Changing a nanobody against a Spo0A homolog

The target was a stage 0 sporulation protein A homolog from Clostridia, possibly a single domain: MLRPGIKILVIEDDPNSARLLHDLLTRQGAIVVCENNGPAAMARIEKENFDLILLDLRLPGQNGFVVAEHLRRHPASANLPIIVISAFADRQNRLRAYEAGADIFLSKPIDVQELLLIIKNQVDRKFFKGSVNWAP

The starting binder was a nanobody (VHH): QVQLQESGGGLVQPGGSLRLSCAASGSIVSILSVGWYRQTPGNQRELVATITREGNTFYADSLKGRFTISRENAENTVYLQMNSLKPEDTAIYYCKYRIAESDFRAAEYWGQGTQVTVSS

Predicted structure:
Amino acid sequence: MLRPGIKILVIEDDPNSARLLHDLLTRQGAIVVCENNGPAAMARIEKENFDLILLDLRLPGQNGFVVAEHLRRHPASANLPIIVISAFADRQNRLRAYEAGADIFLSKPIDVQELLLIIKNQVDRKFFKGSVNWAP
Amino acid sequence: QVQLQESGGGLVQPGGSLRLSCAASGSIVSILSVGWYRQTPGNQRELVATITREGNTFYADSLKGRFTISRENAENTVYLQMNSLKPEDTAIYYCKYRIAESDFRAAEYWGQGTQVTVSS
Repeated sequence: MLRPGIKILVIEDDPNSARLLHDLLTRQGAIVVCENNGPAAMARIEKENFDLILLDLRLPGQNGFVVAEHLRRHPASANLPIIVISAFADRQNRLRAYEAGADIFLSKPIDVQELLLIIKNQVDRKFFKGSVNWAP
Repeated sequence: QVQLQESGGGLVQPGGSLRLSCAASGSIVSILSVGWYRQTPGNQRELVATITREGNTFYADSLKGRFTISRENAENTVYLQMNSLKPEDTAIYYCKYRIAESDFRAAEYWGQGTQVTVSS
């Protein structure tokens, strides 16, 4: 269960995936904002405070790695946890995601219980220890 | 096609330690994650620790740093080191392997469960 009022920005261009994430996370007590592109996400970050970002690398017409880089450079989002989600989980894409600023890379298909646990750990920084960002 | 063998459970005094193991055999090609779950009577299985393909580990708040999940890649075995055990940790513990079948589907394999009992 997430702490009530945790605010999550979801960057996902597929409306079905966005709706699924929105419904899942709001049932757990989060406030969820969904945007379908980098510029809209950045505009939202300038208006609102967020606790965590979920970024789907699949953004047709836009490079998801570049979105992560922009998030890291912007003062309002530079220190927010970024969880990247992708169907393309080969080593090169994982390396690129971490180089662009992702804290966690999750391979699709996503498990709901694992996603909730991961989000909770990332938001509760006191609980987060010993994480390894690379996999062989 | 994947078989899981769990071991390491048992009866322990409060404050004690146990190490659970979950060895996987069979056709193991693309592991997405391995999780340890626990279940008490009348409740759903609760995910308490998971390790992802990337080796990142995550834990339920109720563990408060007392449990450590780790993976031995050469033997396809995942461990749960449980320290400072409390009576409320008494449960049946299950491991679950998630293995990718395609970009859109994962197969889930569950162990048989191993009982952990912490005396009061």

The site centred on target Asp111, in a loop, and the helix carrying Glu114 and Asn121, with neighbouring strand residues. Numbering is sequential along each chain, and changes always refer to the binder. All structures and binding effects here, however plausible, were computed and not measured. Each step was compared with the reference, the best design up to then.

Step 1. The changes were p.Arg98His and p.Glu101Ile, in CDR3. Arg98 had formed salt bridges with target Asp111 and Glu114 and hydrogen-bonded to the Pro109 backbone; Glu101 had no steady partner. The variant ranked far lower. No reliable complex emerged, so any role for the lost charge pairs remained conjecture.

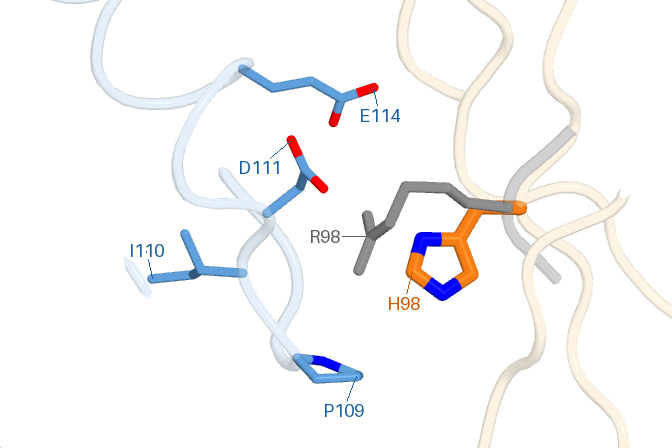
The change p.Arg98His, overlaid on the reference pose near target Pro109, Asp111 and Glu114 (old side chain gray, new orange, target blue). Only one of the repeated predictions is pictured each time, with dashes for its possible hydrogen bonds; the discussion ignores those that don't recur across predictions.

Step 2. In CDR2, p.Gly55Val altered a residue without steady contacts, and p.Asn56Trp one resting on target Ile104. The pair was predicted to impair binding. Trp56 kept that contact and hydrogen-bonded to target Tyr98, but binder Leu32 left target Pro109. The added bulk may have shifted the fit.

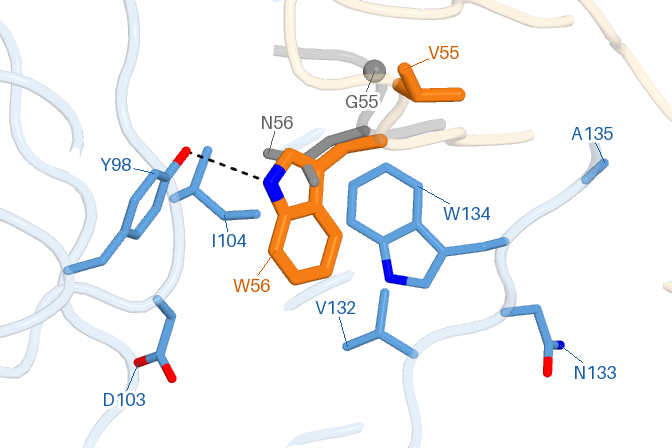
The changes p.Asn56Trp and p.Gly55Val near target Tyr98, Ile104 and Trp134.

Step 3. Here p.Arg98His, replacing the partner of target Asp111 and Glu114, accompanied p.Ser102Asn, at a residue grazing target Pro109. The design came out far behind in the prediction, with no dependable pose. Suspicion fell on histidine in these surroundings, though it had not been tested alone.

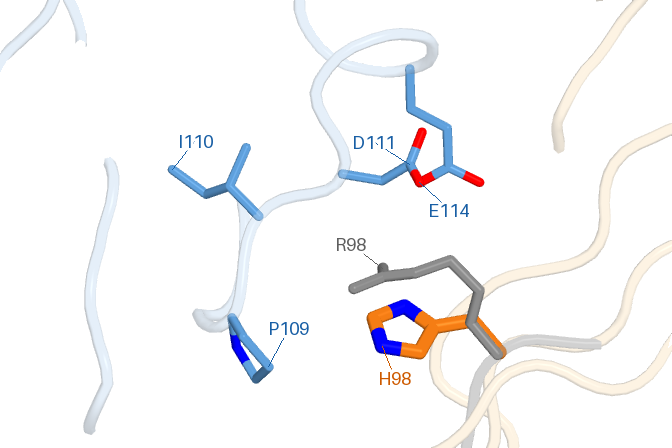
The change p.Arg98His, overlaid on the reference pose beside target Asp111 and Glu114.

Step 4. Two CDR2 residues changed, through p.Glu54Ile and p.Tyr59Gln. Glu54 had paired with target Arg94, and the Tyr59 backbone had bonded to target Asn121. A much weaker binder was expected. The pose was uncertain, although isoleucine might suit a polar spot poorly.

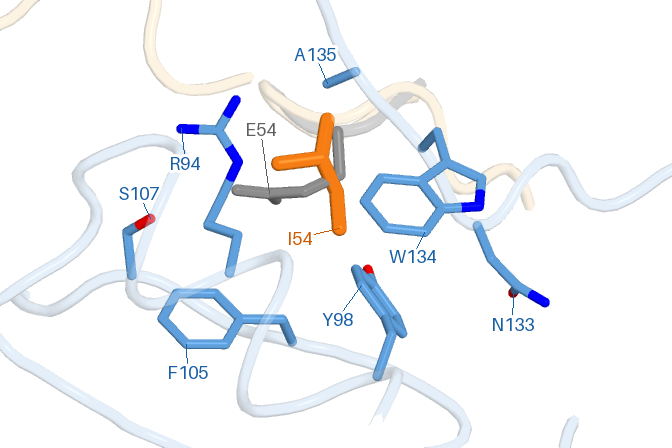
The change p.Glu54Ile, overlaid on the reference pose near target Arg94 and Ser107.

Step 5. The changes p.Glu54Asp and p.Glu108Asp shortened two acids, one bridging to target Arg94, the other in CDR3 near the like-charged target Asp111. The variant greatly underperformed in silico and had no trustworthy placement. Charge was conserved, so reach or shape may have mattered.

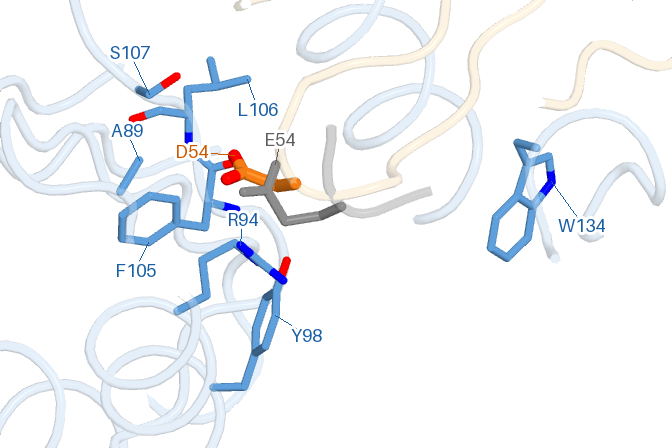
The change p.Glu54Asp near target Arg94, Phe105 and Ser107.

Step 6. In CDR3, p.Ser102Asn joined p.Asp103Glu. Both old residues had skimmed target Pro109, and Asp103 also Ala87 and Lys108. The pair was predicted to improve binding and became the reference. Asn102 stayed peripheral, while Glu103 lay against target Ala87 and formed a salt bridge with target Arg58, probably reached through its extra methylene.

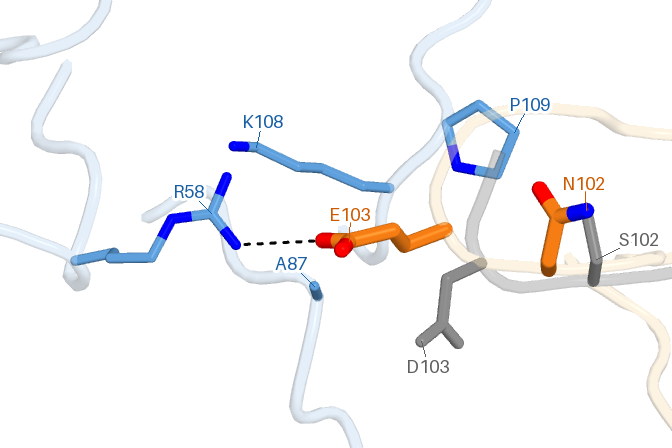
The changes p.Asp103Glu and p.Ser102Asn near target Arg58, Ala87 and Pro109.

Step 7. Next came p.Lys96Ile and p.Glu103Gln, at CDR3 residues paired with target Asp111 and Arg58, respectively. This design ranked lower. Gln103 still met target Ala87, but both salt bridges disappeared, and either loss could have been responsible.

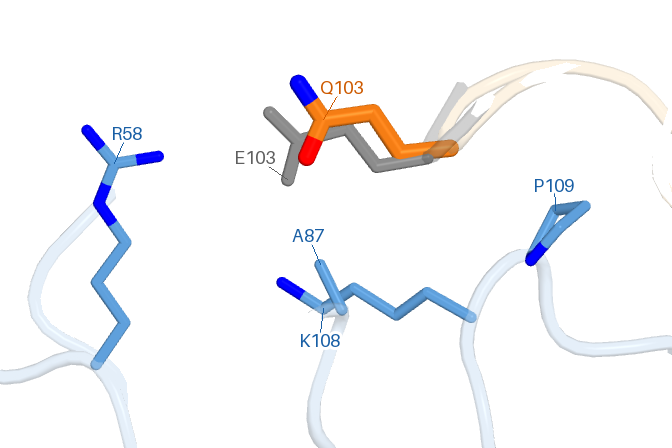
The change p.Glu103Gln near target Arg58 and Ala87.

Step 8. The change p.Phe104Leu, at a CDR3 residue brushing target Pro109, came with p.Glu108Lys, which reversed the charge near target Asp111. The variant was expected to be a weaker binder. Lys108 formed no salt bridge, and binder Glu54 traded target Arg94 for Phe105 and Ser107. The contacts offered no clear explanation.

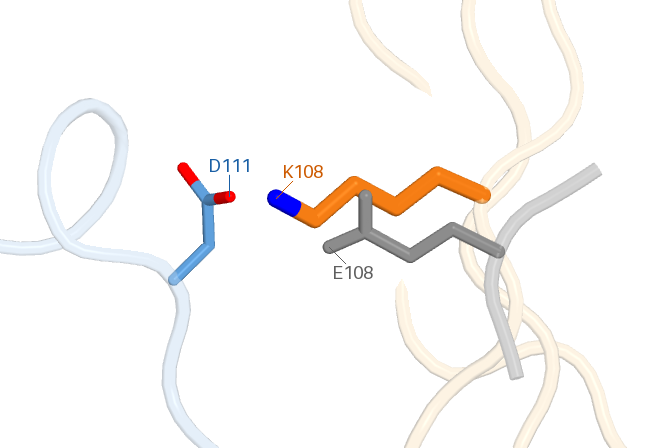
The change p.Glu108Lys beside target Asp111.

Step 9. In CDR2, p.Thr50Ser trimmed a hydrogen-bond donor to target Glu114, while p.Phe104Asp altered the light contact with target Pro109. The design underperformed in silico. Ser50 kept the bond and Asp104 remained marginal, leaving the cause unclear.

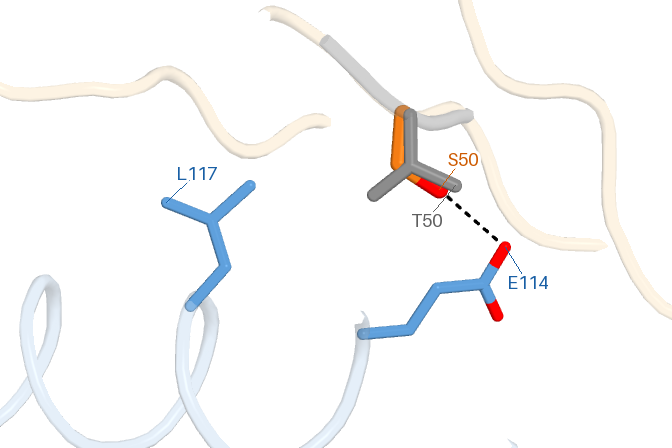
The change p.Thr50Ser near target Glu114 and Leu117.

Step 10. The changes p.Lys96Val and p.Ala106Ile replaced the lysine paired with target Asp111 and a CDR3 alanine just touching target Pro109. They were predicted to impair binding severely, and no credible pose remained. Together with step 7, this suggested that Asp111 favored a positive partner at binder position 96.

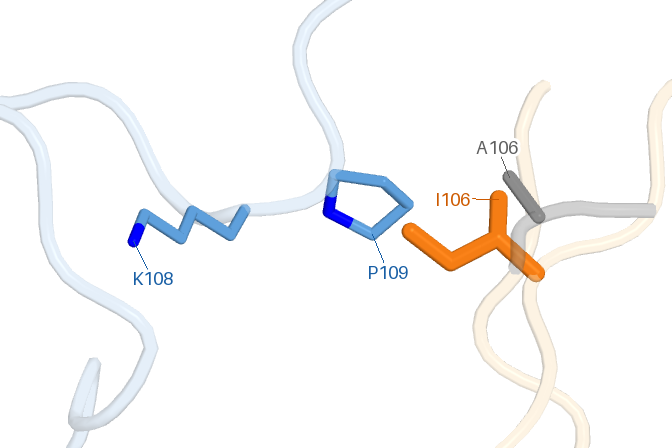
The change p.Ala106Ile, overlaid on the reference pose near target Lys108 and Pro109.

Step 11. Adjacent CDR2 residues underwent p.Phe58Leu and p.Tyr59Arg. Phe58 had covered target Ile104, Leu117, Ile118 and Asn121, the last also bonded to the Tyr59 backbone. The variant came out behind in the prediction. Leu58 reached only target Glu114 and Ile118, and hydrogen bonds from binder positions 50 and 59 vanished. Leucine probably covered this largely hydrophobic patch less well.

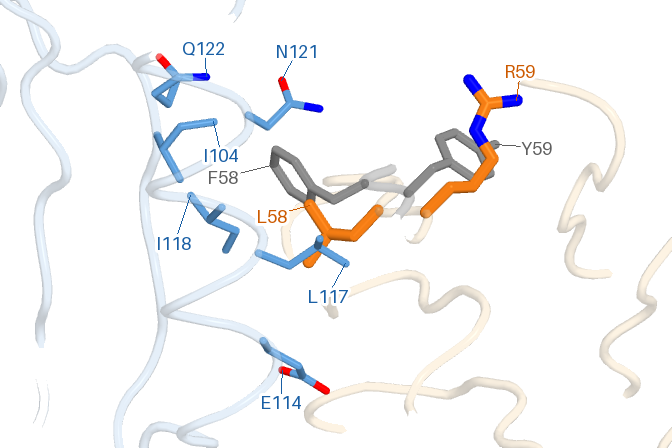
The changes p.Phe58Leu and p.Tyr59Arg near target Ile104, Leu117, Ile118 and Asn121.

Step 12. The change p.Ser33Val replaced a CDR1 hydroxyl bonded to target Glu114, and p.Glu54Ala the partner of target Arg94. The design ranked far lower and could not be placed reliably. Neither new side chain could hydrogen-bond, a possible cause.

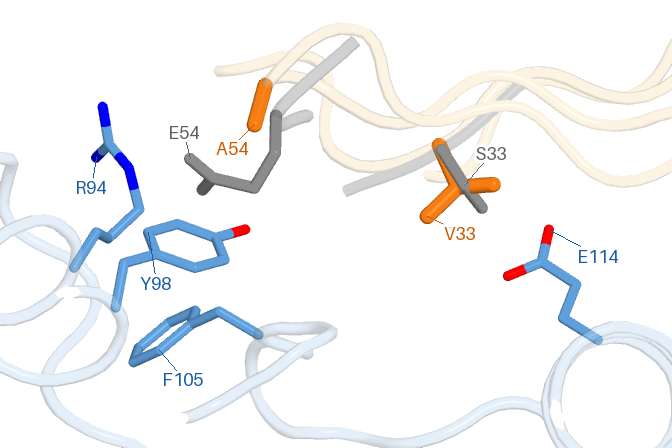
The changes p.Glu54Ala and p.Ser33Val, overlaid on the reference pose near target Arg94 and Glu114.

Step 13. This step combined p.Thr50Ser, at the donor to target Glu114, with p.Ala106Ser, on the fringe of target Pro109. The variant greatly underperformed in silico. Ser50 lost its hydrogen bond this time, and binder Arg98 and Glu54 lost their salt bridges to target Asp111 and Arg94. Threonine's methyl may have helped orient the hydroxyl.

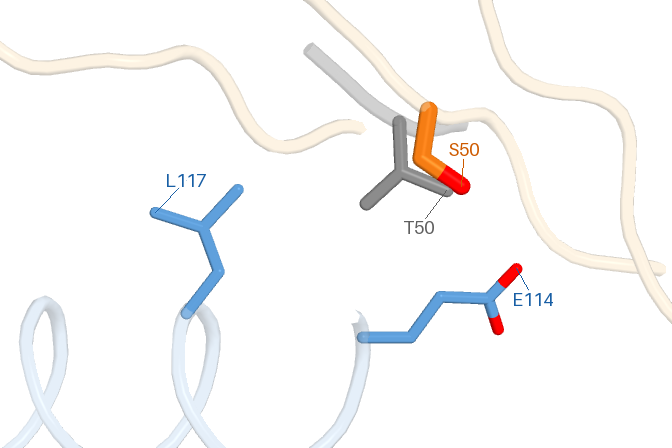
The change p.Thr50Ser near target Glu114 and Leu117.

Step 14. In CDR1, p.Leu32His replaced a residue lying on target Pro109, while p.Tyr59Leu altered the one bonded to target Asn121. A weaker binder was expected. Leu59 preserved that backbone bond; His32 left Pro109 and only grazed target Ser107 and Glu114. Its polar ring may have fitted poorly.

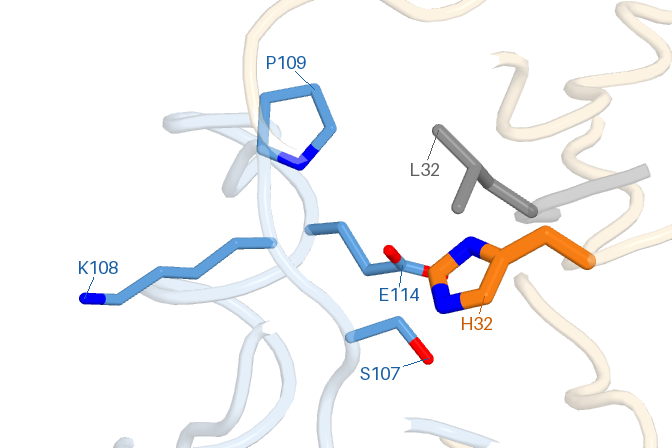
The change p.Leu32His near target Ser107, Pro109 and Glu114.

Step 15. The changes were p.Leu32Ala and p.Arg98His. Both old residues had touched target Pro109, and Arg98 had bridged to target Asp111 and Glu114. The design came out far ahead in the prediction and became the reference. Ala32 had no steady contact, while His98 packed against Pro109 and Asp111. Binder Thr52 gained target Leu106 and Glu114, and binder Glu54 gained target Phe105 while losing its Arg94 salt bridge. Unlike steps 1 and 3, histidine now had Ala32 and Glu103 for company; the smaller alanine may have allowed closer seating.

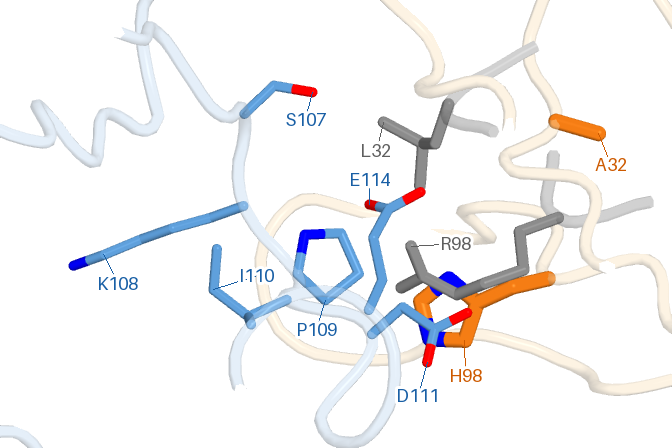
The changes p.Arg98His and p.Leu32Ala near target Pro109, Asp111 and Glu114.

Step 16. The change p.Thr50Val removed the hydroxyl bonded to target Glu114, and p.Arg105Tyr altered a CDR3 residue skimming target Pro109. The variant ranked lower. Val50 still packed on Glu114, Tyr105 remained peripheral, and binder Thr52 and Glu54 left target Leu106. Valine mimics threonine's shape, so the missing hydrogen bond was a likely contributor.

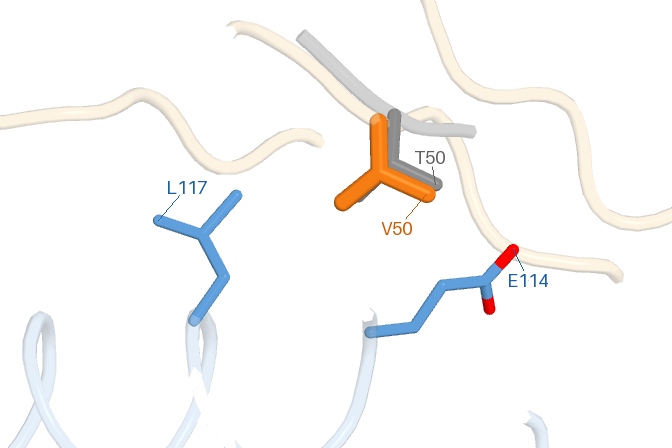
The change p.Thr50Val near target Glu114 and Leu117.

Step 17. The changes p.Glu54Trp and p.Ala100Val enlarged two residues. Glu54 had lain against target Arg94, Phe105 and Leu106 and hydrogen-bonded to Ser107; CDR3 Ala100 had rested on target Pro109. The pair was predicted to impair binding severely. No dependable complex emerged, perhaps through crowding or the loss of Glu54's hydrogen bonding.

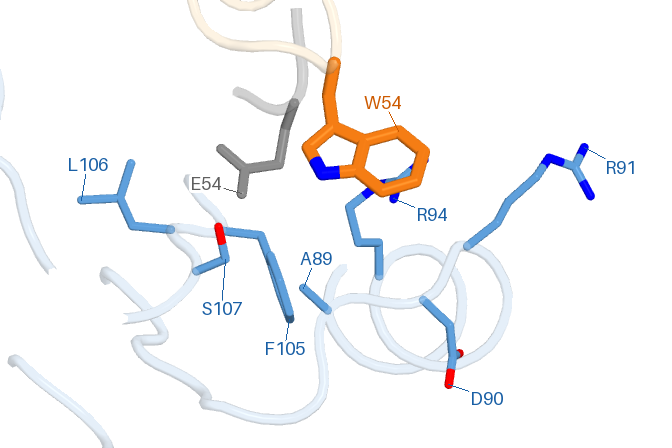
The change p.Glu54Trp, overlaid on the reference pose near target Arg94, Phe105 and Ser107.

The best design came from step 15 and carried p.Leu32Ala, p.Arg98His, p.Ser102Asn and p.Asp103Glu. It had a confidently modelled interface and was expected to be a much stronger binder than the start: QVQLQESGGGLVQPGGSLRLSCAASGSIVSIASVGWYRQTPGNQRELVATITREGNTFYADSLKGRFTISRENAENTVYLQMNSLKPEDTAIYYCKYHIAENEFRAAEYWGQGTQVTVSS

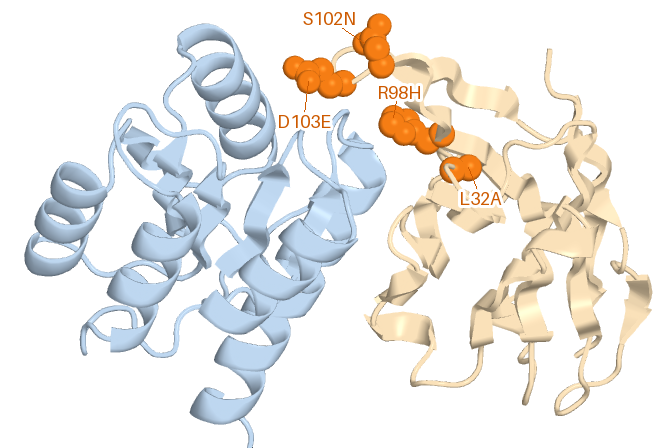
The final complex, with the target pale blue, the binder pale orange and the changed side chains as orange spheres.

The predictions favored a binder that met the target's charges with well-placed polar groups: Ser33 and Thr50 for target Glu114, Lys96 for target Asp111, and Glu103 for target Arg58. Binder Arg53 and Glu54 hydrogen-bonded to target Ser107, and framework Asp61 paired with target Lys120. For packing, they favored aromatic Phe58 on target Ile104 and Ile118, framework Leu47 on target Leu117, and His98 with small Ala100 and Ala106 around target Pro109. Histidine was favored only alongside Ala32 and Glu103.

The predictions argued against replacing Glu54, even with aspartate, removing the charge at binder positions 96 or 103, altering Thr50, shrinking Phe58, or adding bulk at 55 and 56. Because changes always came in pairs, each single-position preference remained an inference.